# Reshaping an antibody Fv against a RelE/ParE family toxin

A glutamate projects from a helix of our target, placing a negative charge between a patch of hydrophobic side chains and the protein's N-terminal strand. The target is a bacterial type II toxin-antitoxin system RelE/ParE family toxin, and the binder is an antibody Fv.

Target sequence: MTYQIEYTESAIDDIAYFKKYERVLIVTAIEEQLTYEPIREVRNRKPMGANALARWEVRVGKYRIFYDVEVLDRVVLIKAVGWKAHNTLYIRGKEYPL

Starting design: VH: QVQLQESGPGLVKPSETLSLTCTVSGFSVDYNRWHWVRQAPGKGLEWLGVIMPFGVPRYNTPFTSRLTISVDTSKNQFSLKLSSVTAADTAVYYCARESNLTLEHWGQGTLVTVSS VL: EIVLTQSPDFQSVTPKEKVTITCRASQSISDDLHWYQQKPDQSPKLLIKHASTLESGIPSRFSGSGSGTDFTLTINSLEAEDAATYYCQQMYRRPFTFGQGTKLEIK

Modelled complex:
């Protein structure tokens, strides 16, 4: 069962912050890892706790991708994209407190 | 009311580059998944590739070295370039939009003949 | 690469009869199998999506079934306008692939 990947306007802006080669890496990872079983917990993909950017997170190297899943509609909605350095999450270059 | 229209030269010489454009109306070309499919005369359908959001293309394996798919946001178009063509590339070329994980919208197709 | 094999390649059919076309995938593709109709000199037209969901505007005599590797397109009471070539397609995993096609003709 495959899922359609969609992006919020905010996530589009987050991705646009990255350099071209980074955008290719991020979008490729989203499409490859979230098309199948996006709600299956594995080492680099976990559900988020309360007060989170989204219900799920997938990690791709330093990048962090936050998404919701509508199982009945087969949709993965990308809500935010950032990166971690020194245990701190950044979105569009600004520290994001979790 | 989504409309797709293929355009480009109908005749291309061997070893040259086949270049086609799909003009999109009724939808923005941005942040959609756009496909190229071809059909040689009397043959079946062959998927060539897709361009995904943010301009990320994926190509069918035999075409990875010859095929380029790209988007021109300012003209609301996406395009195909296939280099080093031979007679085997003679086909009707279709552009299509992916919706609901299927190819719901197709252009009318354009025949491209590769001949000396 | 996922190979889709259709059966039969060709069938000559009497109007009002039931027609069954099969599609077998070389590996499981869940329900990510779609059916298209192509009439001469026309672009393909989506009939059935996700193995069994009828596309809007398609007559109810068309139906689809199956999951995993084995899929079926059924036309219950064939009409003359159904003479066409039918293709199955998987969109489970790239590269996306089509079956070789099944040509239906009216006797």
């Amino acid at each position: 069962m495959t899922y359609q990947i969609e992006y919020t306007e905010s996530a589009i802006d987050d991705i646009a912050y990255f350099k071209k080669y980074e955008r290719v890496l991020i979008v490729t990872a989203i499409e490859e890892q979230l098309t199948y079983e996006p709600i299956r917990e594995v080492r680099n993909r976990k559900p988020m706790g309360a007060n989170a950017l989204a219900r799920w997170e997938v990690r791709v190297g330093k990048y962090r991708i936050f998404y919701d899943v509508e199982v009945l509609d087969r949709v993965v909605l990308i809500k935010a994209v950032g990166w971690k350095a020194h245990n701190t999450l950044y979105i569009r270059g600004k520290e994001y407190p979790l | 009311q989504v409309q797709l229209q293929e355009s480009g030269p109908g005749l291309v010489k061997p070893s040259e580059t086949l270049s086609l454009t799909c003009t999109v109306s009724g939808f923005s070309v941005d942040y959609n998944r756009w496909h190229w499919v071809r059909q040689a005369p009397g043959k079946g359908l062959e998927w060539l590739g897709v361009i995904m959001p943010f301009g990320v293309p994926r190509y069918n394996t035999p075409f990875t070295s010859r095929l380029t798919i790209s988007v021109d946001t300012s003209k609301n178009q996406f395009s195909l370039k296939l280099s080093s063509v031979t007679a085997a590339d003679t086909a009707v070329y279709y552009c299509a939009r992916e919706s609901n994980l299927t190819l719901e919208h197709w252009g009318q197709g354009t025949l491209v003949t590769v001949s000396s | 690469e996922i190979v889709l094999t259709q059966s039969p390649d060709f069938q000559s059919v009497t109007p009002k009869e039931k027609v069954t076309i099969t599609c077998r995938a070389s590996q499981s593709i869940s329900d990510d199998l779609h059916w298209y109709q192509q009439k001469p000199d026309q672009s393909p037209k989506l009939l059935i999506k996700h193995a069994s969901t009828l596309e809007s505007g398609i007559p109810s005599r068309f139906s689809g079934s199956g999951s995993g590797t084995d899929f079926t397109l059924t036309i219950n009471s064939l009409e003359a306008e159904d003479a066409a070539t039918y293709y199955c397609q998987q969109m489970y995993r790239r590269p996306f692939t089509f079956g070789q096609g099944t040509k239906l003709e009216i006797k």

Every structure and binding outcome here is a computational prediction, and none comes from an experiment. Numbering runs sequentially along each chain, without an antibody numbering scheme. Binder residues are marked VH or VL, and unmarked residues belong to the target. Each variant is compared with the parent, meaning the best design so far.

## VH L101M + VL M91D

Q: VH L101, in CDR-H3, lies against T2, Y3 and Q4, while VL M91, in CDR-L3, only grazes T2. What happens when they become methionine and aspartate, respectively?

A: The variant is predicted to bind far more weakly, and no reliable structure of the complex emerges. Partly burying a new charge at VL 91 may be costly, but the effects of the two replacements cannot be separated.

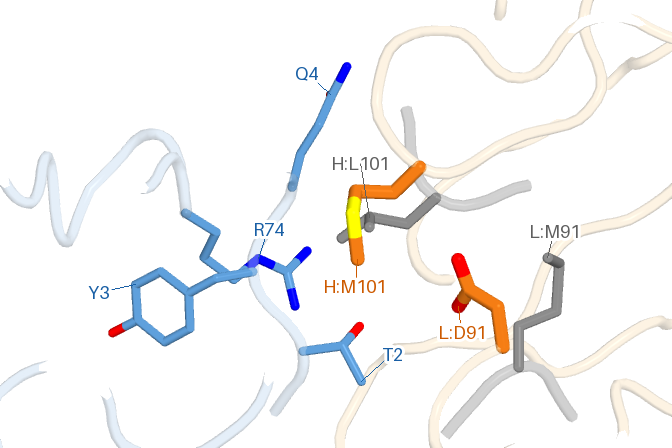
VH L101M + VL M91D beside T2, Y3, Q4 and R74, with old side chains in gray, new ones in orange and target residues in blue. Here and below, any dashes link polar atoms that lie close in one sampled model; the text goes by what most predictions agree on, which may be fewer bonds.

## VL R93E

Q: VL R93, in CDR-L3, makes only glancing contact with Y36. Does reversing its charge matter?

A: The replacement is computed to be unfavorable. The binder cannot be placed with confidence, and so light an original contact does not explain the loss.

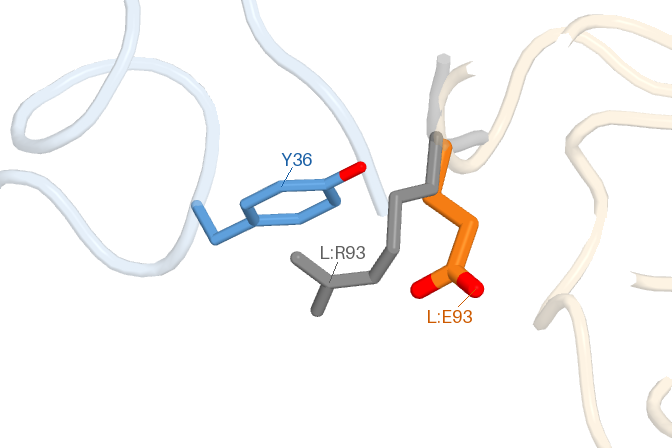
VL R93E next to target Y36.

## VL D32I

Q: VL D32, in CDR-L1, rests against M1 and T2, hydrogen-bonds to the backbone and side chain of T2, and forms a salt bridge with R74. How does isoleucine fare here?

A: It underperforms in silico by a wide margin, leaving the binding mode uncertain. The likely reason is that a hydrocarbon side chain can neither accept hydrogen bonds nor pair with arginine's charge.

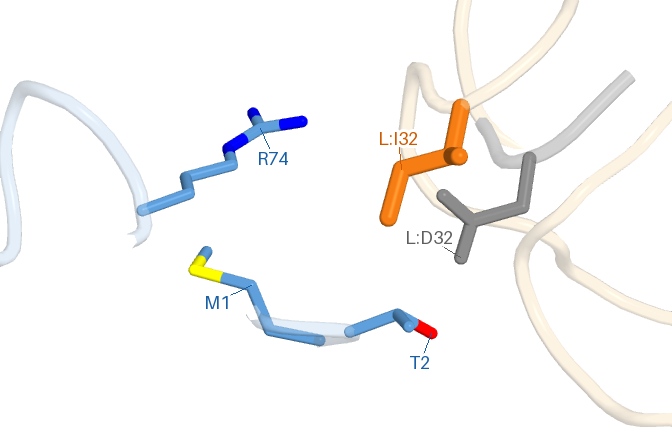
VL D32I with target M1, T2 and R74.

## VH R33K + VH M52F

Q: VH R33, in CDR-H1, hydrogen-bonds to the I5 backbone and forms a salt bridge with E31, the helix glutamate. VH M52, in CDR-H2, leans on that same glutamate. What do lysine and phenylalanine do in their places?

A: Together they are predicted to destabilize the complex, and they yield no dependable pose. Lysine's shorter reach or the rigid bulk of phenylalanine could be responsible.

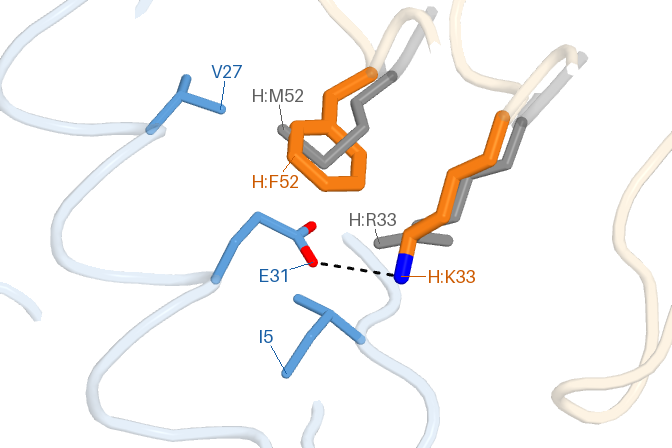
VH R33K + VH M52F near target I5, V27 and E31.

## VH R33N + VL R93Y

Q: Suppose VH R33, which links the I5 backbone and E31, becomes asparagine, while VL R93, at the fringe of Y36, becomes tyrosine. Which way does the balance tip?

A: Predicted binding is about the same, and the parent stays. VH N33 has no persistent target contact, but VL Y93 settles against Y36. Elsewhere, VH L101 reaches R74, VH F54 leaves Y7, and VH R58 loses its hydrogen bond to T28. Gains and losses may simply cancel.

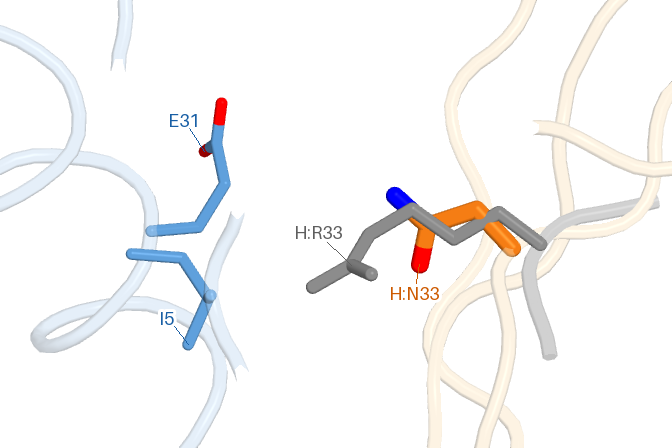
VH R33N with target I5 and E31.

## VH P53L

Q: VH P53, in CDR-H2, sits against Y7. What follows from exchanging its ring for leucine?

A: The variant is predicted to bind more tightly and becomes the parent. VH L53 touches both Y7 and I12, suggesting that the longer side chain covers this hydrophobic patch better. Its neighbor VH F54 shifts from Y7 and V27 toward A16 and R23. VH R58 gains a salt bridge with E32, while VL H50 loses its hydrogen bond to R74.

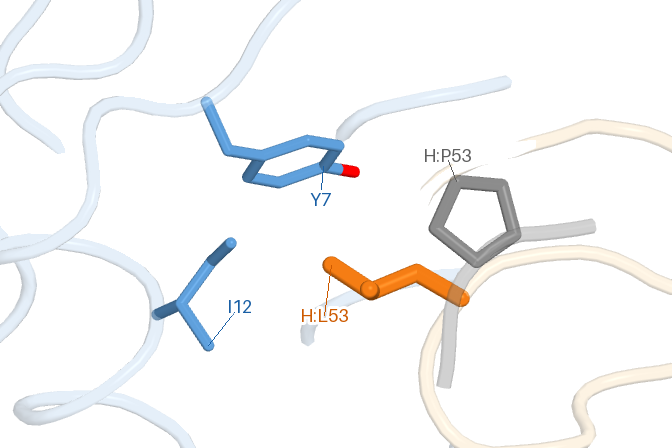
VH P53L beside target Y7 and I12.

## VH R33T + VL D31F

Q: In this parent, VH R33 lies against I5, bonds to its backbone and pairs with E31. VL D31, in CDR-L1, forms a salt bridge with R74. What if they become threonine and phenylalanine?

A: The pair is computed to be strongly unfavorable, with no trustworthy pose. Removing charge pairs on both sides of the site is a plausible cause. Since an earlier variant loses VH R33 at no net cost, that loss alone may not be the explanation.

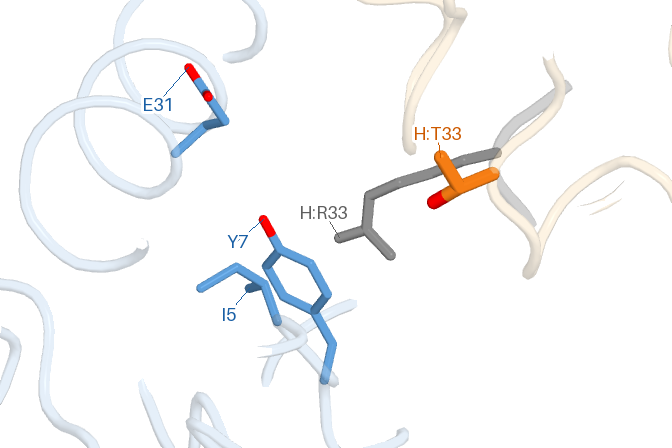
VH R33T near target I5, Y7 and E31.

## VH L101R

Q: VH L101 lies along T2, Y3 and Q4. How does a long, charged arginine compare?

A: It outperforms leucine in silico and is carried forward. VH R101 keeps those contacts, hydrogen-bonds to T2 and makes a backbone hydrogen bond with Q4. VL D32 also gains contact with M1, and VL H50 with R74. Arginine probably suits this polar stretch because its stem can pack while its tip donates hydrogen bonds.

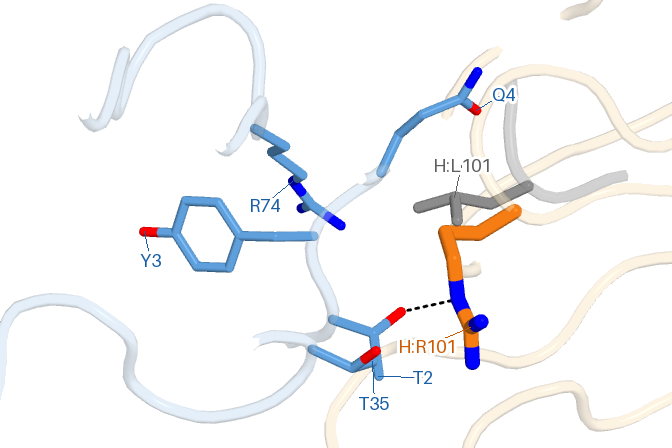
VH L101R among target T2, Y3, Q4, T35 and R74.

## VH M52K

Q: VH M52 rests against the acidic E31. What does a positively charged lysine do there?

A: It is predicted to destabilize the complex greatly, even though VH K52 keeps the contact and adds a salt bridge with E31. The contacts do not explain this result. One possibility is that stripping water from lysine costs more than the ion pair returns, especially with VH R33 already engaging E31.

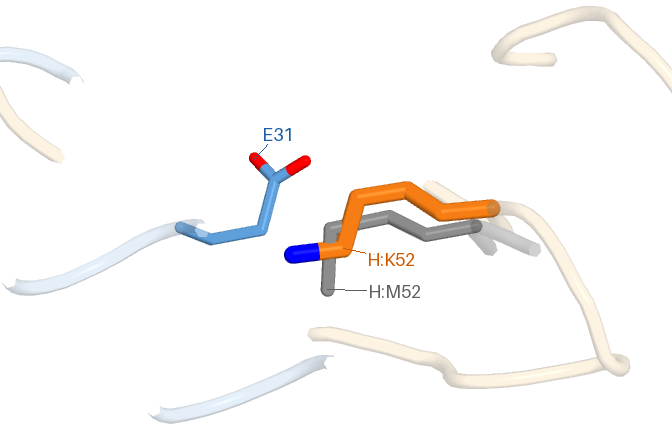
VH M52K next to target E31.

## VL D32L

Q: VL D32 now touches M1 and T2 and hydrogen-bonds to the backbone and side chain of T2. Leucine has a similar branched shape without the charge. What is its effect?

A: Predicted binding is much weaker, and the complex has no well-defined arrangement. Taken with the isoleucine variant, this suggests that the target's N-terminus needs a polar partner here.

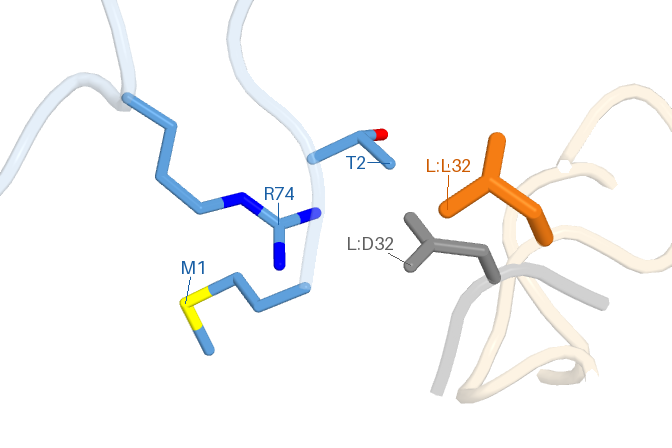
VL D32L with target M1, T2 and R74.

## VH R33Y + VH E98Q

Q: VH R33 still spans I5 and E31, whereas VH E98, in CDR-H3, has no lasting contact with the target. What comes of tyrosine at the first position and glutamine at the second?

A: The combination is predicted to stabilize the complex, and both replacements enter the parent. VH Y33 lies against Q4, I5 and E31, hydrogen-bonding to the I5 backbone and to E31. VH Q98 hydrogen-bonds to Q4. Around them, VH N32 bonds to the I5 backbone, VL D32 bonds to the M1 backbone, and VL R94 forms a salt bridge with E31.

Tyrosine seems to offer a broad packing surface while preserving polar links, and glutamine's amide complements that of Q4. Neither replacement can take sole credit.

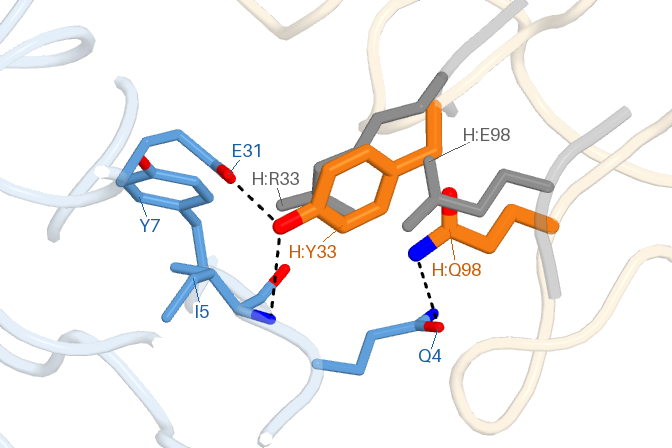
VH R33Y + VH E98Q beside target Q4, I5, Y7 and E31.

## VH Y33K

Q: VH Y33 covers Q4, I5 and E31, with hydrogen bonds to the latter two. What happens if positive charge returns here as lysine?

A: The variant underperforms the parent in silico. VH K33 bonds to the I5 backbone and forms a salt bridge with E31, but lacks the ring's packing. Although VH L53 gains V27, the links from VH N32 to I5, VH N100 to Q4 and VL R94 to E31 disappear. The ring may help hold these neighbors in place.

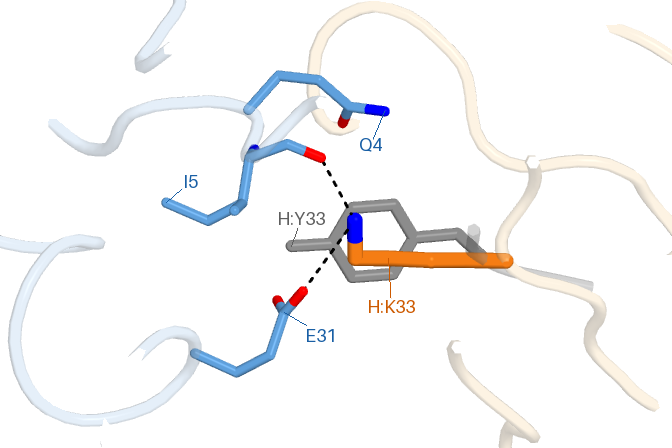
VH Y33K with target Q4, I5 and E31.

## VH N100S

Q: VH N100, in CDR-H3, makes a backbone hydrogen bond with Q4. Does the smaller serine change anything?

A: The replacement is computed to be roughly neutral and is not kept. VH S100 only brushes Q4, so the lost bond appears to contribute little, perhaps because other CDR-H3 residues also hold Q4.

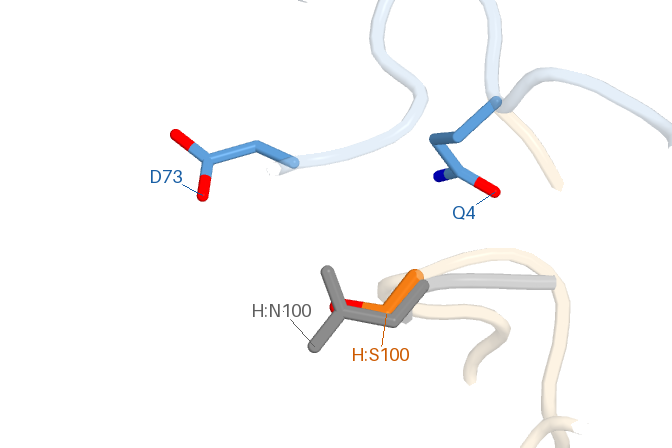
VH N100S near target Q4 and D73.

## VH Y33L

Q: VH Y33 combines packing against Q4, I5 and E31 with hydrogen bonding. How does a purely hydrophobic leucine compare?

A: This variant is predicted to bind more weakly. VH L33 scarcely reaches Q4, and the hydrogen bonds from VH N32 to I5 and VH N100 to Q4 are lost. Leucine is probably too short to span strand and helix, and it has no hydroxyl to offer E31.

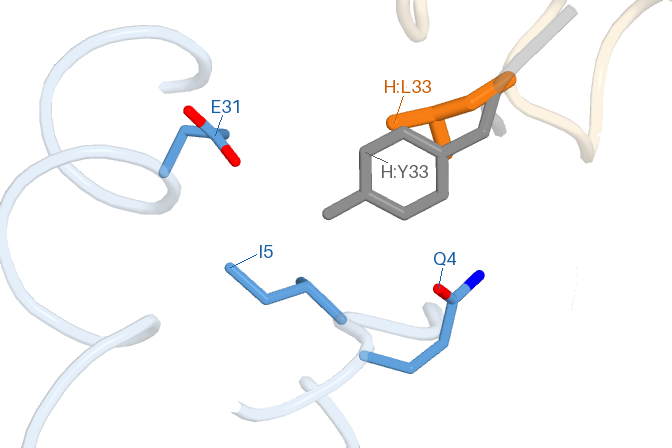
VH Y33L beside target Q4, I5 and E31.

## VH V56F

Q: VH V56, in CDR-H2, nestles against V24 and V27 on the target helix. What does the larger phenylalanine bring?

A: It is computed to be unfavorable. VH F56 meets the same valines and finds no new partner. VH R58 gains a salt bridge with E31, but VH Y33 loses its packing against I5 and its hydrogen bond to E31, and VH N32 releases I5. The extra bulk may nudge CDR-H1 out of position.

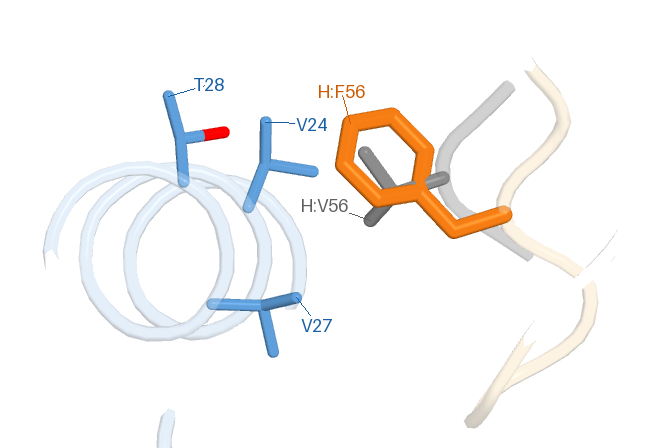
VH V56F near target V24, V27 and T28.

## VH R101L

Q: VH R101 touches and hydrogen-bonds to T2, and has a backbone hydrogen bond with Q4. With VH Y33 and VH Q98 now present, what does restoring leucine do?

A: The reversion is predicted to destabilize the complex. VH L101 contacts T2, Y3, Q4 and R74 and keeps the backbone bond, but the hydrogen bond to T2 is gone. VH Y33 also loses packing against I5 and E31, and VH N32 its bond to I5. Arginine's polar tip seems to be worth more than leucine's wider contact.

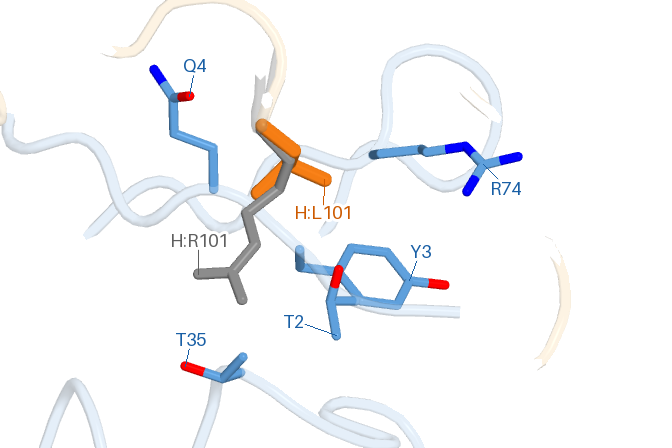
VH R101L among target T2, Y3, Q4, T35 and R74.

## VH M52R

Q: VH M52 still leans on E31, and the nearby VH 33 is now uncharged. How does arginine fare at VH 52?

A: It underperforms methionine in silico. VH R52 lies against Y7 instead of E31, VH N32 and VH Y33 lose their bonds to the I5 backbone, and VH Y33 leaves Q4. Together with the lysine result, this suggests that the space suits a neutral side chain despite the adjacent acid.

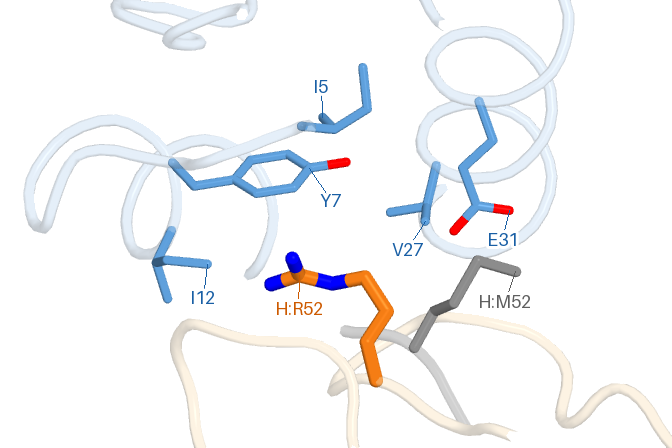
VH M52R with target I5, Y7, I12, V27 and E31.

## VH S99E

Q: VH S99, in CDR-H3, makes marginal contact with Q4. What is the effect of a longer, acidic glutamate?

A: Predicted binding is essentially unchanged, so the parent is retained. VH E99 is just as peripheral, which probably explains the tolerance, although VH N32 loses its bond to the I5 backbone.

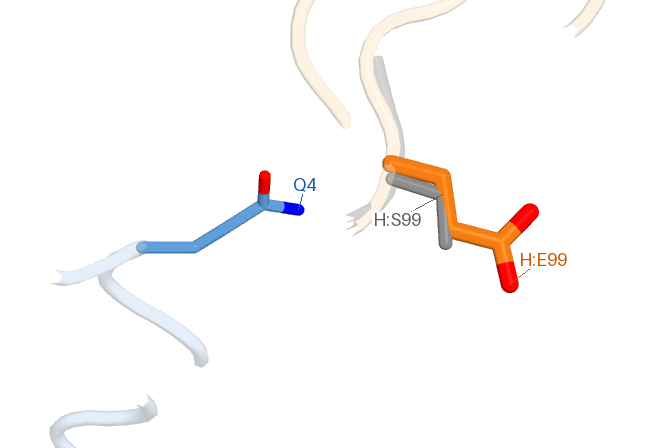
VH S99E next to target Q4.

## VH R33Y + VH P53L + VH E98Q + VH L101R

The best design overall carries these four replacements and leaves VL unchanged. It is predicted to bind far more tightly than the starting design, and its interface is modelled with confidence.

Final design: VH: QVQLQESGPGLVKPSETLSLTCTVSGFSVDYNYWHWVRQAPGKGLEWLGVIMLFGVPRYNTPFTSRLTISVDTSKNQFSLKLSSVTAADTAVYYCARQSNRTLEHWGQGTLVTVSS VL: EIVLTQSPDFQSVTPKEKVTITCRASQSISDDLHWYQQKPDQSPKLLIKHASTLESGIPSRFSGSGSGTDFTLTINSLEAEDAATYYCQQMYRRPFTFGQGTKLEIK

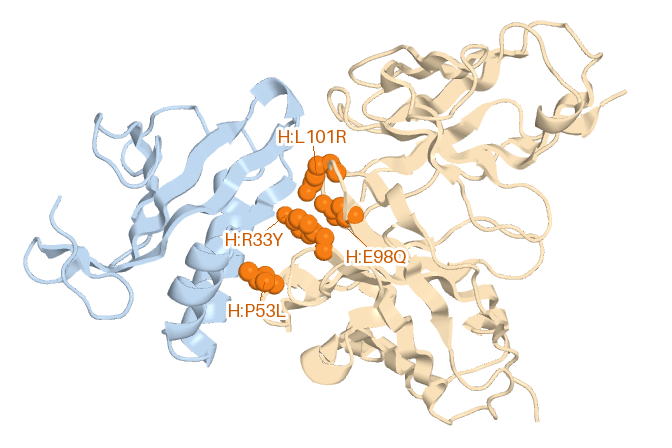
The whole final complex, with the target in pale blue, the binder in pale orange and side chains that differ from the start as orange spheres.

## What this target wants from a binder

Along the target's N-terminal stretch, from M1 to I5, the predictions favor side chains that both pack and hydrogen-bond. Aspartate at VL 32 holds M1, T2 and R74, arginine at VH 101 engages T2, and tyrosine at VH 33 joins the strand to E31. Glutamine at VH 98 adds a partner for Q4, though its benefit is seen only together with that tyrosine.

Over Y7 and the helices, the predictions favor hydrophobic CDR-H2 residues of fitting size: leucine at VH 53 against Y7 and I12, a compact valine at VH 56 against V24 and V27, and neutral methionine at VH 52 beside E31. VH F54 also covers this surface, but no variant tests it.

They disfavor aliphatic replacements at VL 32, positive charge at VH 52, a bulky ring at VH 56, glutamate at VL 93, and lysine or leucine in place of VH Y33. VH 99 and VH 100 tolerate the replacements tried. A new salt bridge to E31 is not enough to improve predicted binding, so judge each charge pair by the packing and hydrogen bonds around it and by the likely cost of burying it.